The target is Centromere protein X from Cyprininae.

Target sequence: MVSEIRHLNSIQFGSFSSTVSSDAVILVAEMLKVFVEEAARRAVKQADSEDCDTVDIEHFEKILPQLLLDF

Starting binder sequence: GKEEEKEFLRRFLEYLRIFLEAFREGKPDEVLELFKKAAENEDEDEKVFLEFLLYIGERFIEVQKENKISKEVVEKIIETVLKIFEIIIDALD

Structure prediction before any mutation:
């Protein structure tokens, strides 16, 4: 795994330098931030509604279908 | 255009998979530290991309650190993001 990181340094971003690509990076990052936070928030709420102190995979699986529809 | 965005998404998908593997091994901090060191390169385009990966990776770690969410849930969230990106890339064909 760590050895794969050396290959990251060799990756070229020539096509990434465009203004459009920079805007796309920002948009994707914002979408992912919102998705991750919403996924966590809904899973916590689901666990709370079941009186669970820990959010487990069952809670996430219950909210996942609606989460995907909302995105 | 679209070919540049598709190539970006493929690179992002590759790095996110590397992060997921590190997360499964309990070493996500090590991969993020390597991303931080790589971002110190003078290449501004690479720096922007790496800073984006750092932002996303730190959010995944923060979600886990709240002690309310199991590691398995975090892993599944990451896997869901990977699947969404694969679908988006296929739709751009």
């Amino acid at each position: 795994m760590v050895s794969e990181i050396r290959h990251l340094n060799s990756i070229q971003f020539g096509s990434f330098s465009s203004t459009v690509s920079s805007d796309a990076v920002i948009l994707v990052a914002e979408m992912l931030k919102v998705f991750v936070e919403e996924a966590a928030r809904r899973a916590v709420k689901q666990a709370d509604s079941e009186d669970c102190d820990t959010v487990d995979i069952e809670h996430f699986e219950k909210i996942l279908p609606q989460l995907l529809l909302d995105f | 255009g679209k070919e540049e965005e598709k190539e970006f998404l493929r690179r992002f998908l590759e790095y996110l998979r590397i992060f997921l593997e590190a997360f499964r091994e309990g070493k996500p901090d090590e991969v993020l530290e390597l991303f931080k060191k790589a971002a110190e390169n003078e290449d501004e385009d690479e720096k922007v991309f790496l800073e984006f990966l750092l932002y996303i990776g730190e959010r995944f770690i923060e979600v886990q650190k709240e002690n309310k969410i199991s590691k398995e849930v975090v892993e599944k969230i990451i896997e869901t993001v990977l699947k969404i990106f694969e679908i988006i890339i296929d739709a751009l064909d």

Every structure and change in binding described here is a computer prediction, not an experimental observation.

What do the binder substitutions F8E and V73L do, given that F8 rests on target F16, V25 and V28, and V73 on target V55, D56 and F60? They bring a large predicted loss, and the starting binder remains the running best. The complex cannot be modelled reliably. Burying a charge among hydrophobic residues is a plausible cause, though the bulkier leucine may contribute.

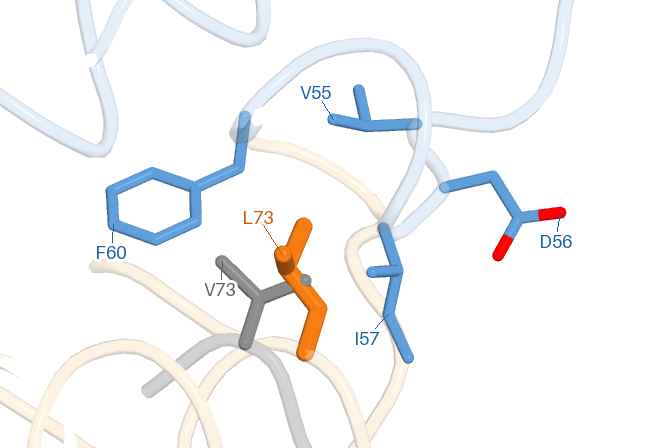
V73L beside target V55, D56, I57 and F60, with the old side chain gray, the new one orange and target residues blue. These views use one predicted model apiece and draw its polar contacts as dashes; the description keeps to bonds found in a majority of the models.

What about E21Q and D45E, when binder E21 has no lasting hold on the target and D45 grazes target F16 and S17? The score is about level, so neither is kept. Q21 stays unengaged and E45 only brushes target S18, so these conservative substitutions seem to add little.

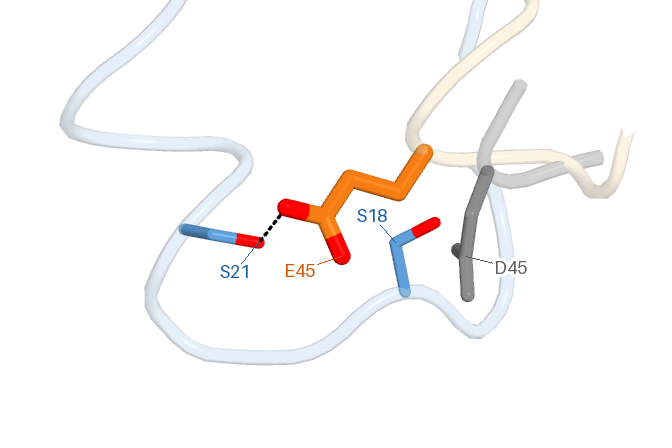
D45E near target S18 and S21, with the old binder overlaid on the new pose.

How does the binder fare with K68N and L82I, where K68 hydrogen-bonds backbone to backbone with target V55 and L82 is off the interface? The design is superior by the score and becomes the running best. N68 keeps that bond and adds one to the backbone of target D53, while I82 remains uninvolved. A short polar side chain may suit this target loop, although the substitutions are not tested separately.

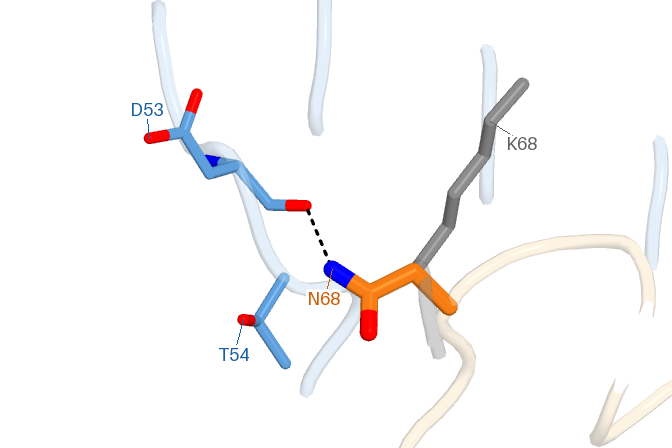
K68N with target D53 and T54.

Binder I69 nestles against target A40, V44 and V55, and I84 against target F35; what follows from I69L with I84K? A large predicted gain follows, and both are carried forward. L69 retains only V55, while K84 hydrogen-bonds to the backbone of the target's last residue, F71. Binder N68 also gains a bond to target T54. The polar links may outweigh the reduced packing, but neither substitution can take sole credit.

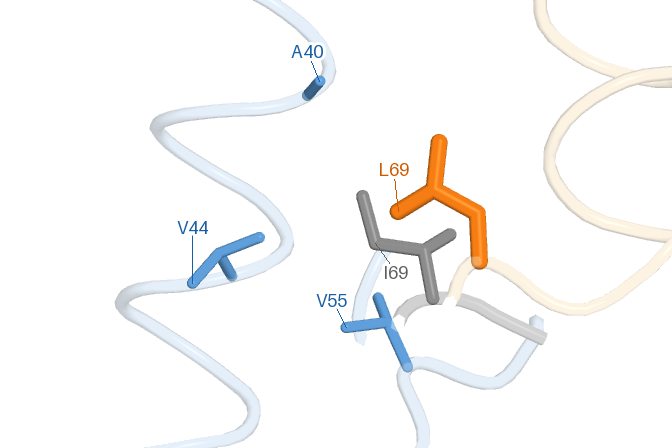
I69L with target A40, V44 and V55.

What happens with F8L and K76I, when binder F8 now covers target V20, V25 and V28, and K76 lies along target I57 and F60? The design is far inferior by the score and is dropped. L8 meets target V20, A24 and V25 but leaves V28, while I76 keeps the lysine's partners. Leucine may fill this hydrophobic patch less well than an aromatic ring, though losing the lysine could also matter.

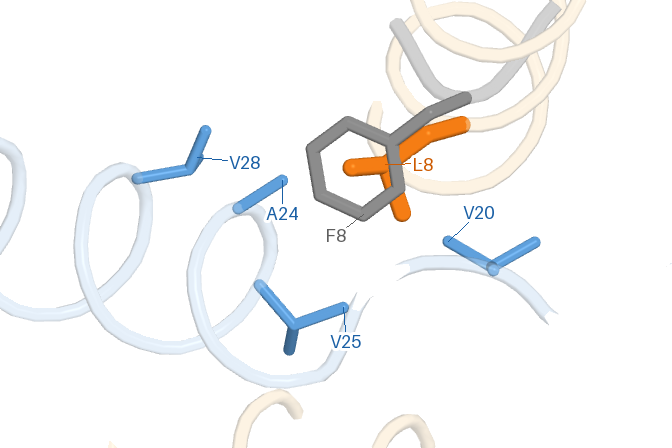
F8L among target V20, A24, V25 and V28.

And E30R with V48L, where binder E30 skims target I5 and V48 has no regular partner? Predicted binding is essentially unchanged, and the running best stands. R30 settles against I5, L48 reaches target S22, and hydrogen bonds form to target G14 and S15 elsewhere. Extra contacts evidently need not improve a design.

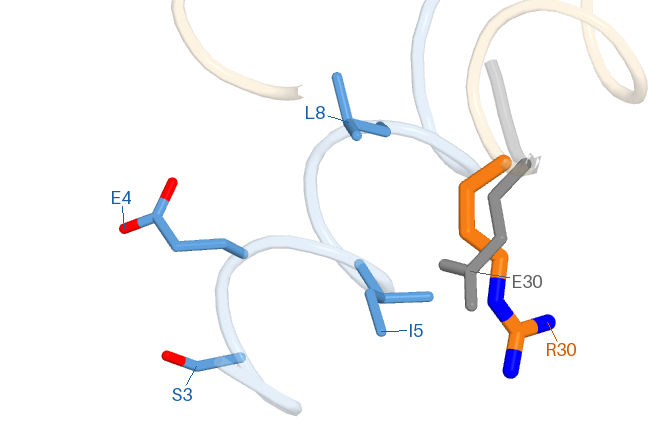
E30R near target S3, E4, I5 and L8.

Neither binder E5 nor V48 engages the target consistently, so what comes of E5F and V48K? The result is a predicted gain and a new running best, even though binder N68 loses its bond to target T54. F5 leans on target V28, while K48 finds no partner. Extending the aromatic cover beside binder F8 is the likelier explanation, though it is not isolated.

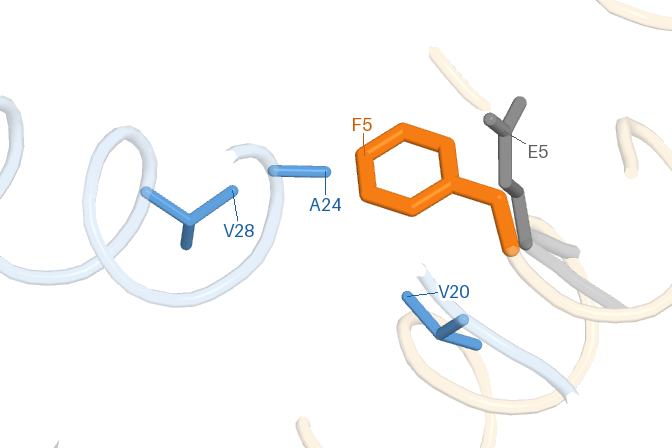
E5F by target V20, A24 and V28, with the old binder overlaid on the new pose.

How do N67Y and T80I compare, with binder N67 touching target V44 and T80 touching target F35? They roughly tie with the running best and are set aside. Y67 adds target A40, and I80 adds target F60 and L64. The contacts do not explain why this broader packing earns nothing.

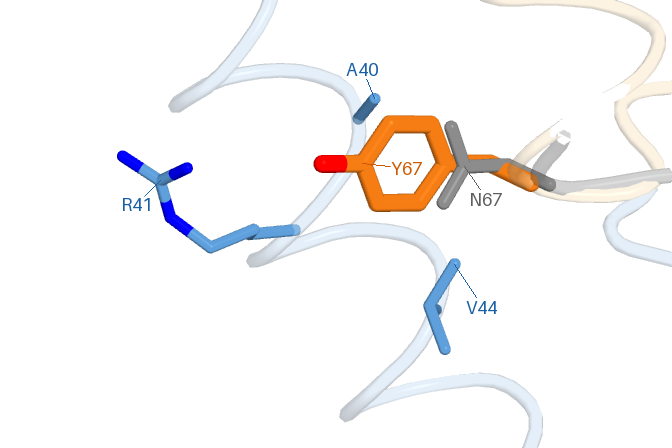
N67Y by target A40, R41 and V44, with the old binder overlaid on the new pose.

What is the effect of E4L and E51D, when binder E4 sits against target T19 and E51 is clear of the target? There is little predicted change, and neither is retained. L4 still meets T19 and D51 stays clear, suggesting tolerant positions.

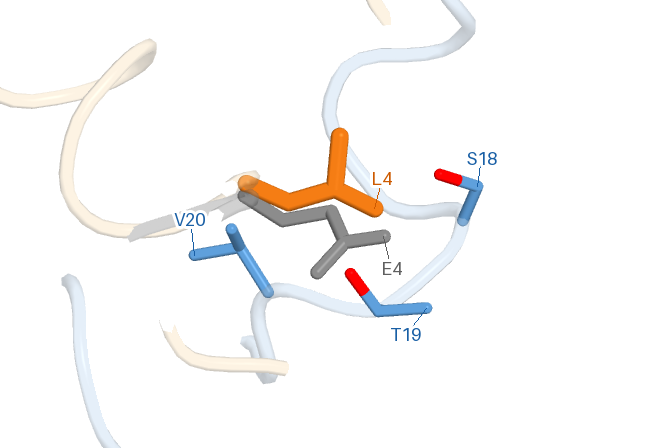
E4L near target S18, T19 and V20, with the old binder overlaid on the new pose.

Binder R59 forms a salt bridge with target E37, while E62 has no stable partner; where do R59N and E62P lead? They lead to a predicted loss and are discarded. N59 hardly reaches E37, P62 makes no contact, and binder F52, Y55 and V63 each lose some packing. Proline probably disturbs their shared helix, and the shorter side chain at 59 may add to the cost.

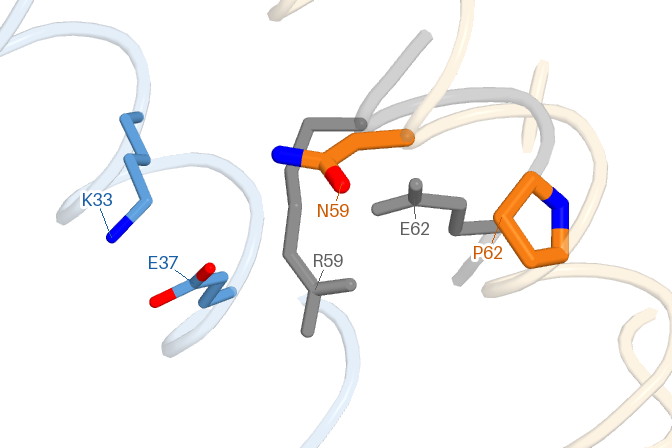
R59N and E62P with target K33 and E37, the old binder overlaid on the new pose.

What of K48I and E51N, at binder positions that make no persistent target contact? The score hardly moves, leaving the running best in place. Neither new side chain engages the target, which probably explains the indifference.

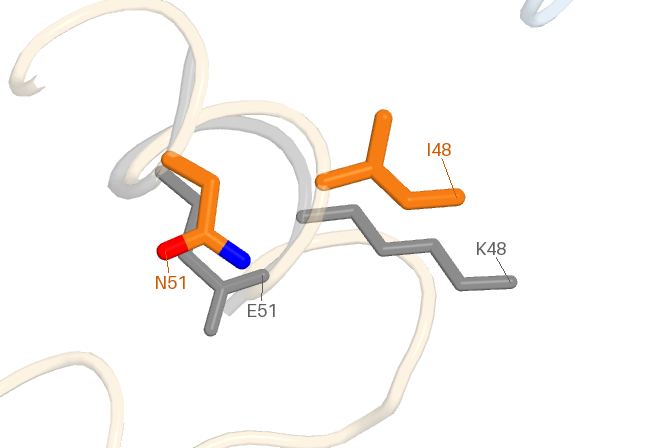
K48I and E51N, with the old binder overlaid on the new pose and no target residue near enough to draw.

What results from pairing R59E with T80I, where binder R59 bridges to target E37 and T80 rests on target F35? This design is superior by the score, and both substitutions are kept. E59 lies against target K33 and E37, despite sharing the latter's charge, and I80 spans target F35, F60 and L64. Binder Y55 hydrogen-bonds to K33, and N68 regains target T54. The nearby lysine may offset the repulsion while isoleucine fills a hydrophobic patch. Since T80I brought no gain alongside N67Y, it cannot simply be credited here.

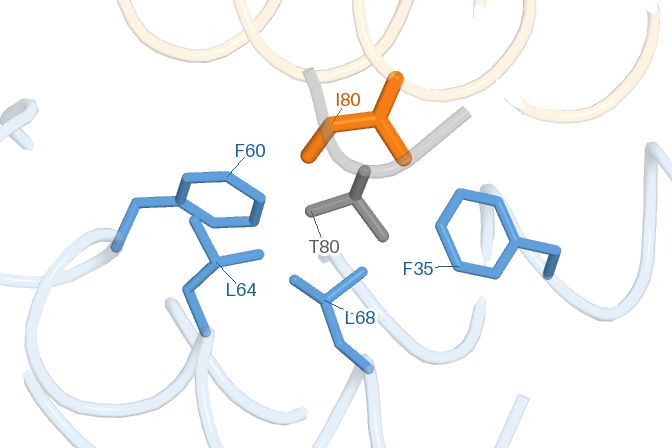
T80I among target F35, F60, L64 and L68.

How does the design respond to D43N and V73A, with binder D43 off the interface and V73 seated against target D56, I57 and F60? The predicted loss is large, so the running best holds. N43 remains unengaged, A73 only grazes target V55, D56 and I57, and binder Y55 loses its bond to target K33. Alanine is probably too small to reach F60, though D43N may play a part.

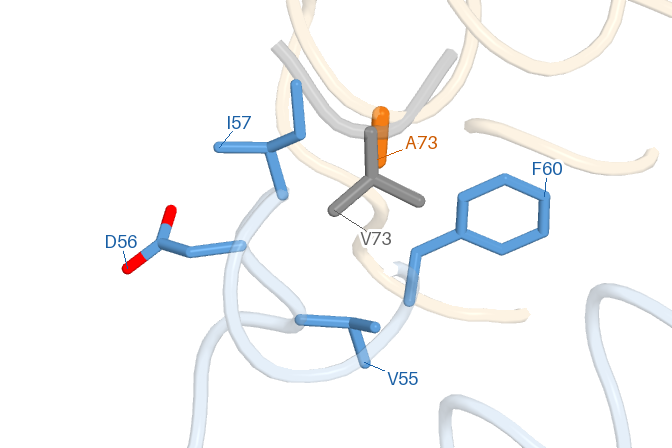
V73A beside target V55, D56, I57 and F60.

What do E4A and V81L change, given that binder E4 contacts target T19 and V81 contacts target L32 and F35? By the score, very little, and they are not adopted. Both new residues keep the same partners, but binder F85 loses target L32 and Y55 its bond to target K33. Leucine seems to fit without offering an advantage.

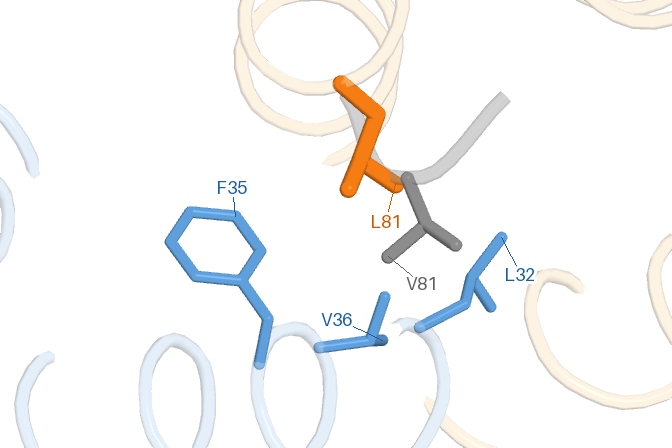
V81L with target L32, F35 and V36.

What if E4A comes with N67Y, replacing the binder residues that touch target T19 and V44, respectively? The prediction is about even, and the running best stays. A4 merely skims target S18, T19 and V20. Y67 and binder L69 pick up target A40, while N68 loses its bond to target T54, changes that may cancel.

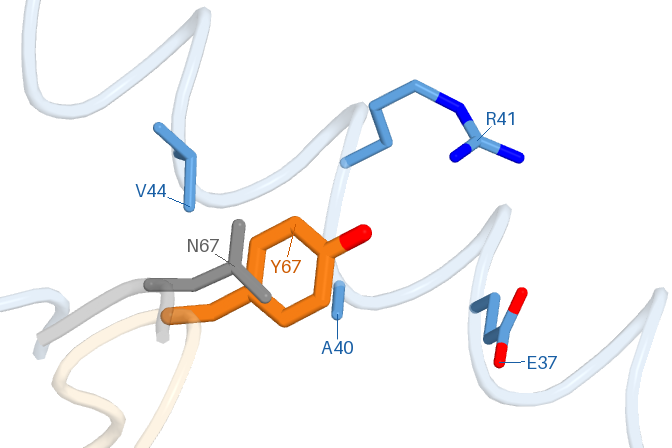
N67Y with target E37, A40, R41 and V44.

And how does N67Y fare with V81L, where binder N67 meets target V44 and V81 meets target L32 and F35? Neither a gain nor a loss is predicted, so the pair is left out. Y67 and binder L69 again reach target A40, and L81 keeps the valine's partners, but binder N68 loses target T54 and F85 loses L32. The added bulk appears merely to trade contacts.

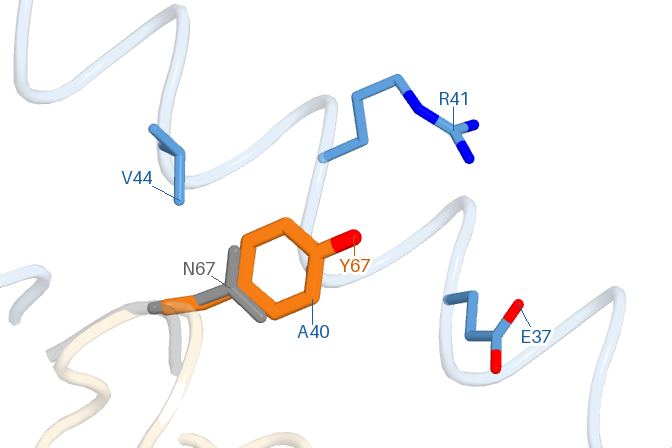
N67Y near target E37, A40, R41 and V44.

The best design overall carries E5F, V48K, R59E, K68N, I69L, T80I, L82I and I84K. It is far superior to the start by the score, and its interface is predicted with confidence.

Final binder sequence: GKEEFKEFLRRFLEYLRIFLEAFREGKPDEVLELFKKAAENEDEDEKKFLEFLLYIGEEFIEVQKENNLSKEVVEKIIEIVIKKFEIIIDALD

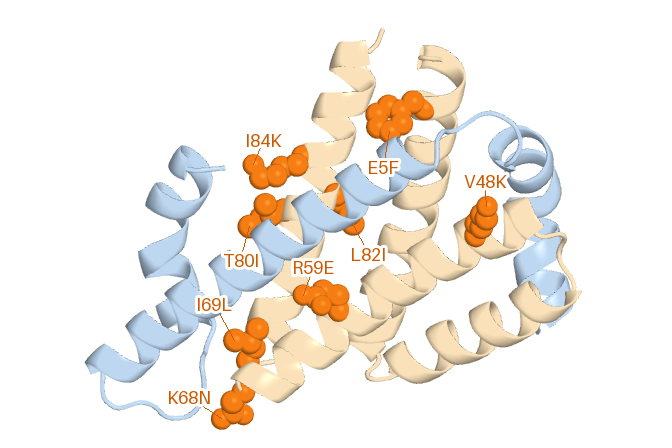
The whole final complex, with the target pale blue, the binder pale orange and side chains that differ from the start as orange spheres.

So what does this target want from a binder? The predictions favor aromatic side chains at binder positions 5, 8, 49 and 52, over the patch around target F16, V25 and V28. They favor hydrophobic binder F12, I56, F60, I77, I80, V81 and F85 along target L32, F35, V36 and F60, although most of these are never varied. Binder position 73 appears to suit valine, with K76 alongside target I57 and F60.

At the edges, the favored design is polar: binder N68 and S70 hydrogen-bond to the target loop from D53 to V55, with L69 against V55, and binder Y55 and E59 meet target K33. Long side chains serve at binder 59 and 84, and a salt bridge to target E37 appears dispensable. Substitutions tried at binder 4, 51, 67 and 81 offer no predicted advantage. Judging from paired substitutions, the predictions argue against a charged or smaller residue at binder 8, alanine or possibly leucine at 73, and proline within the helix at 62.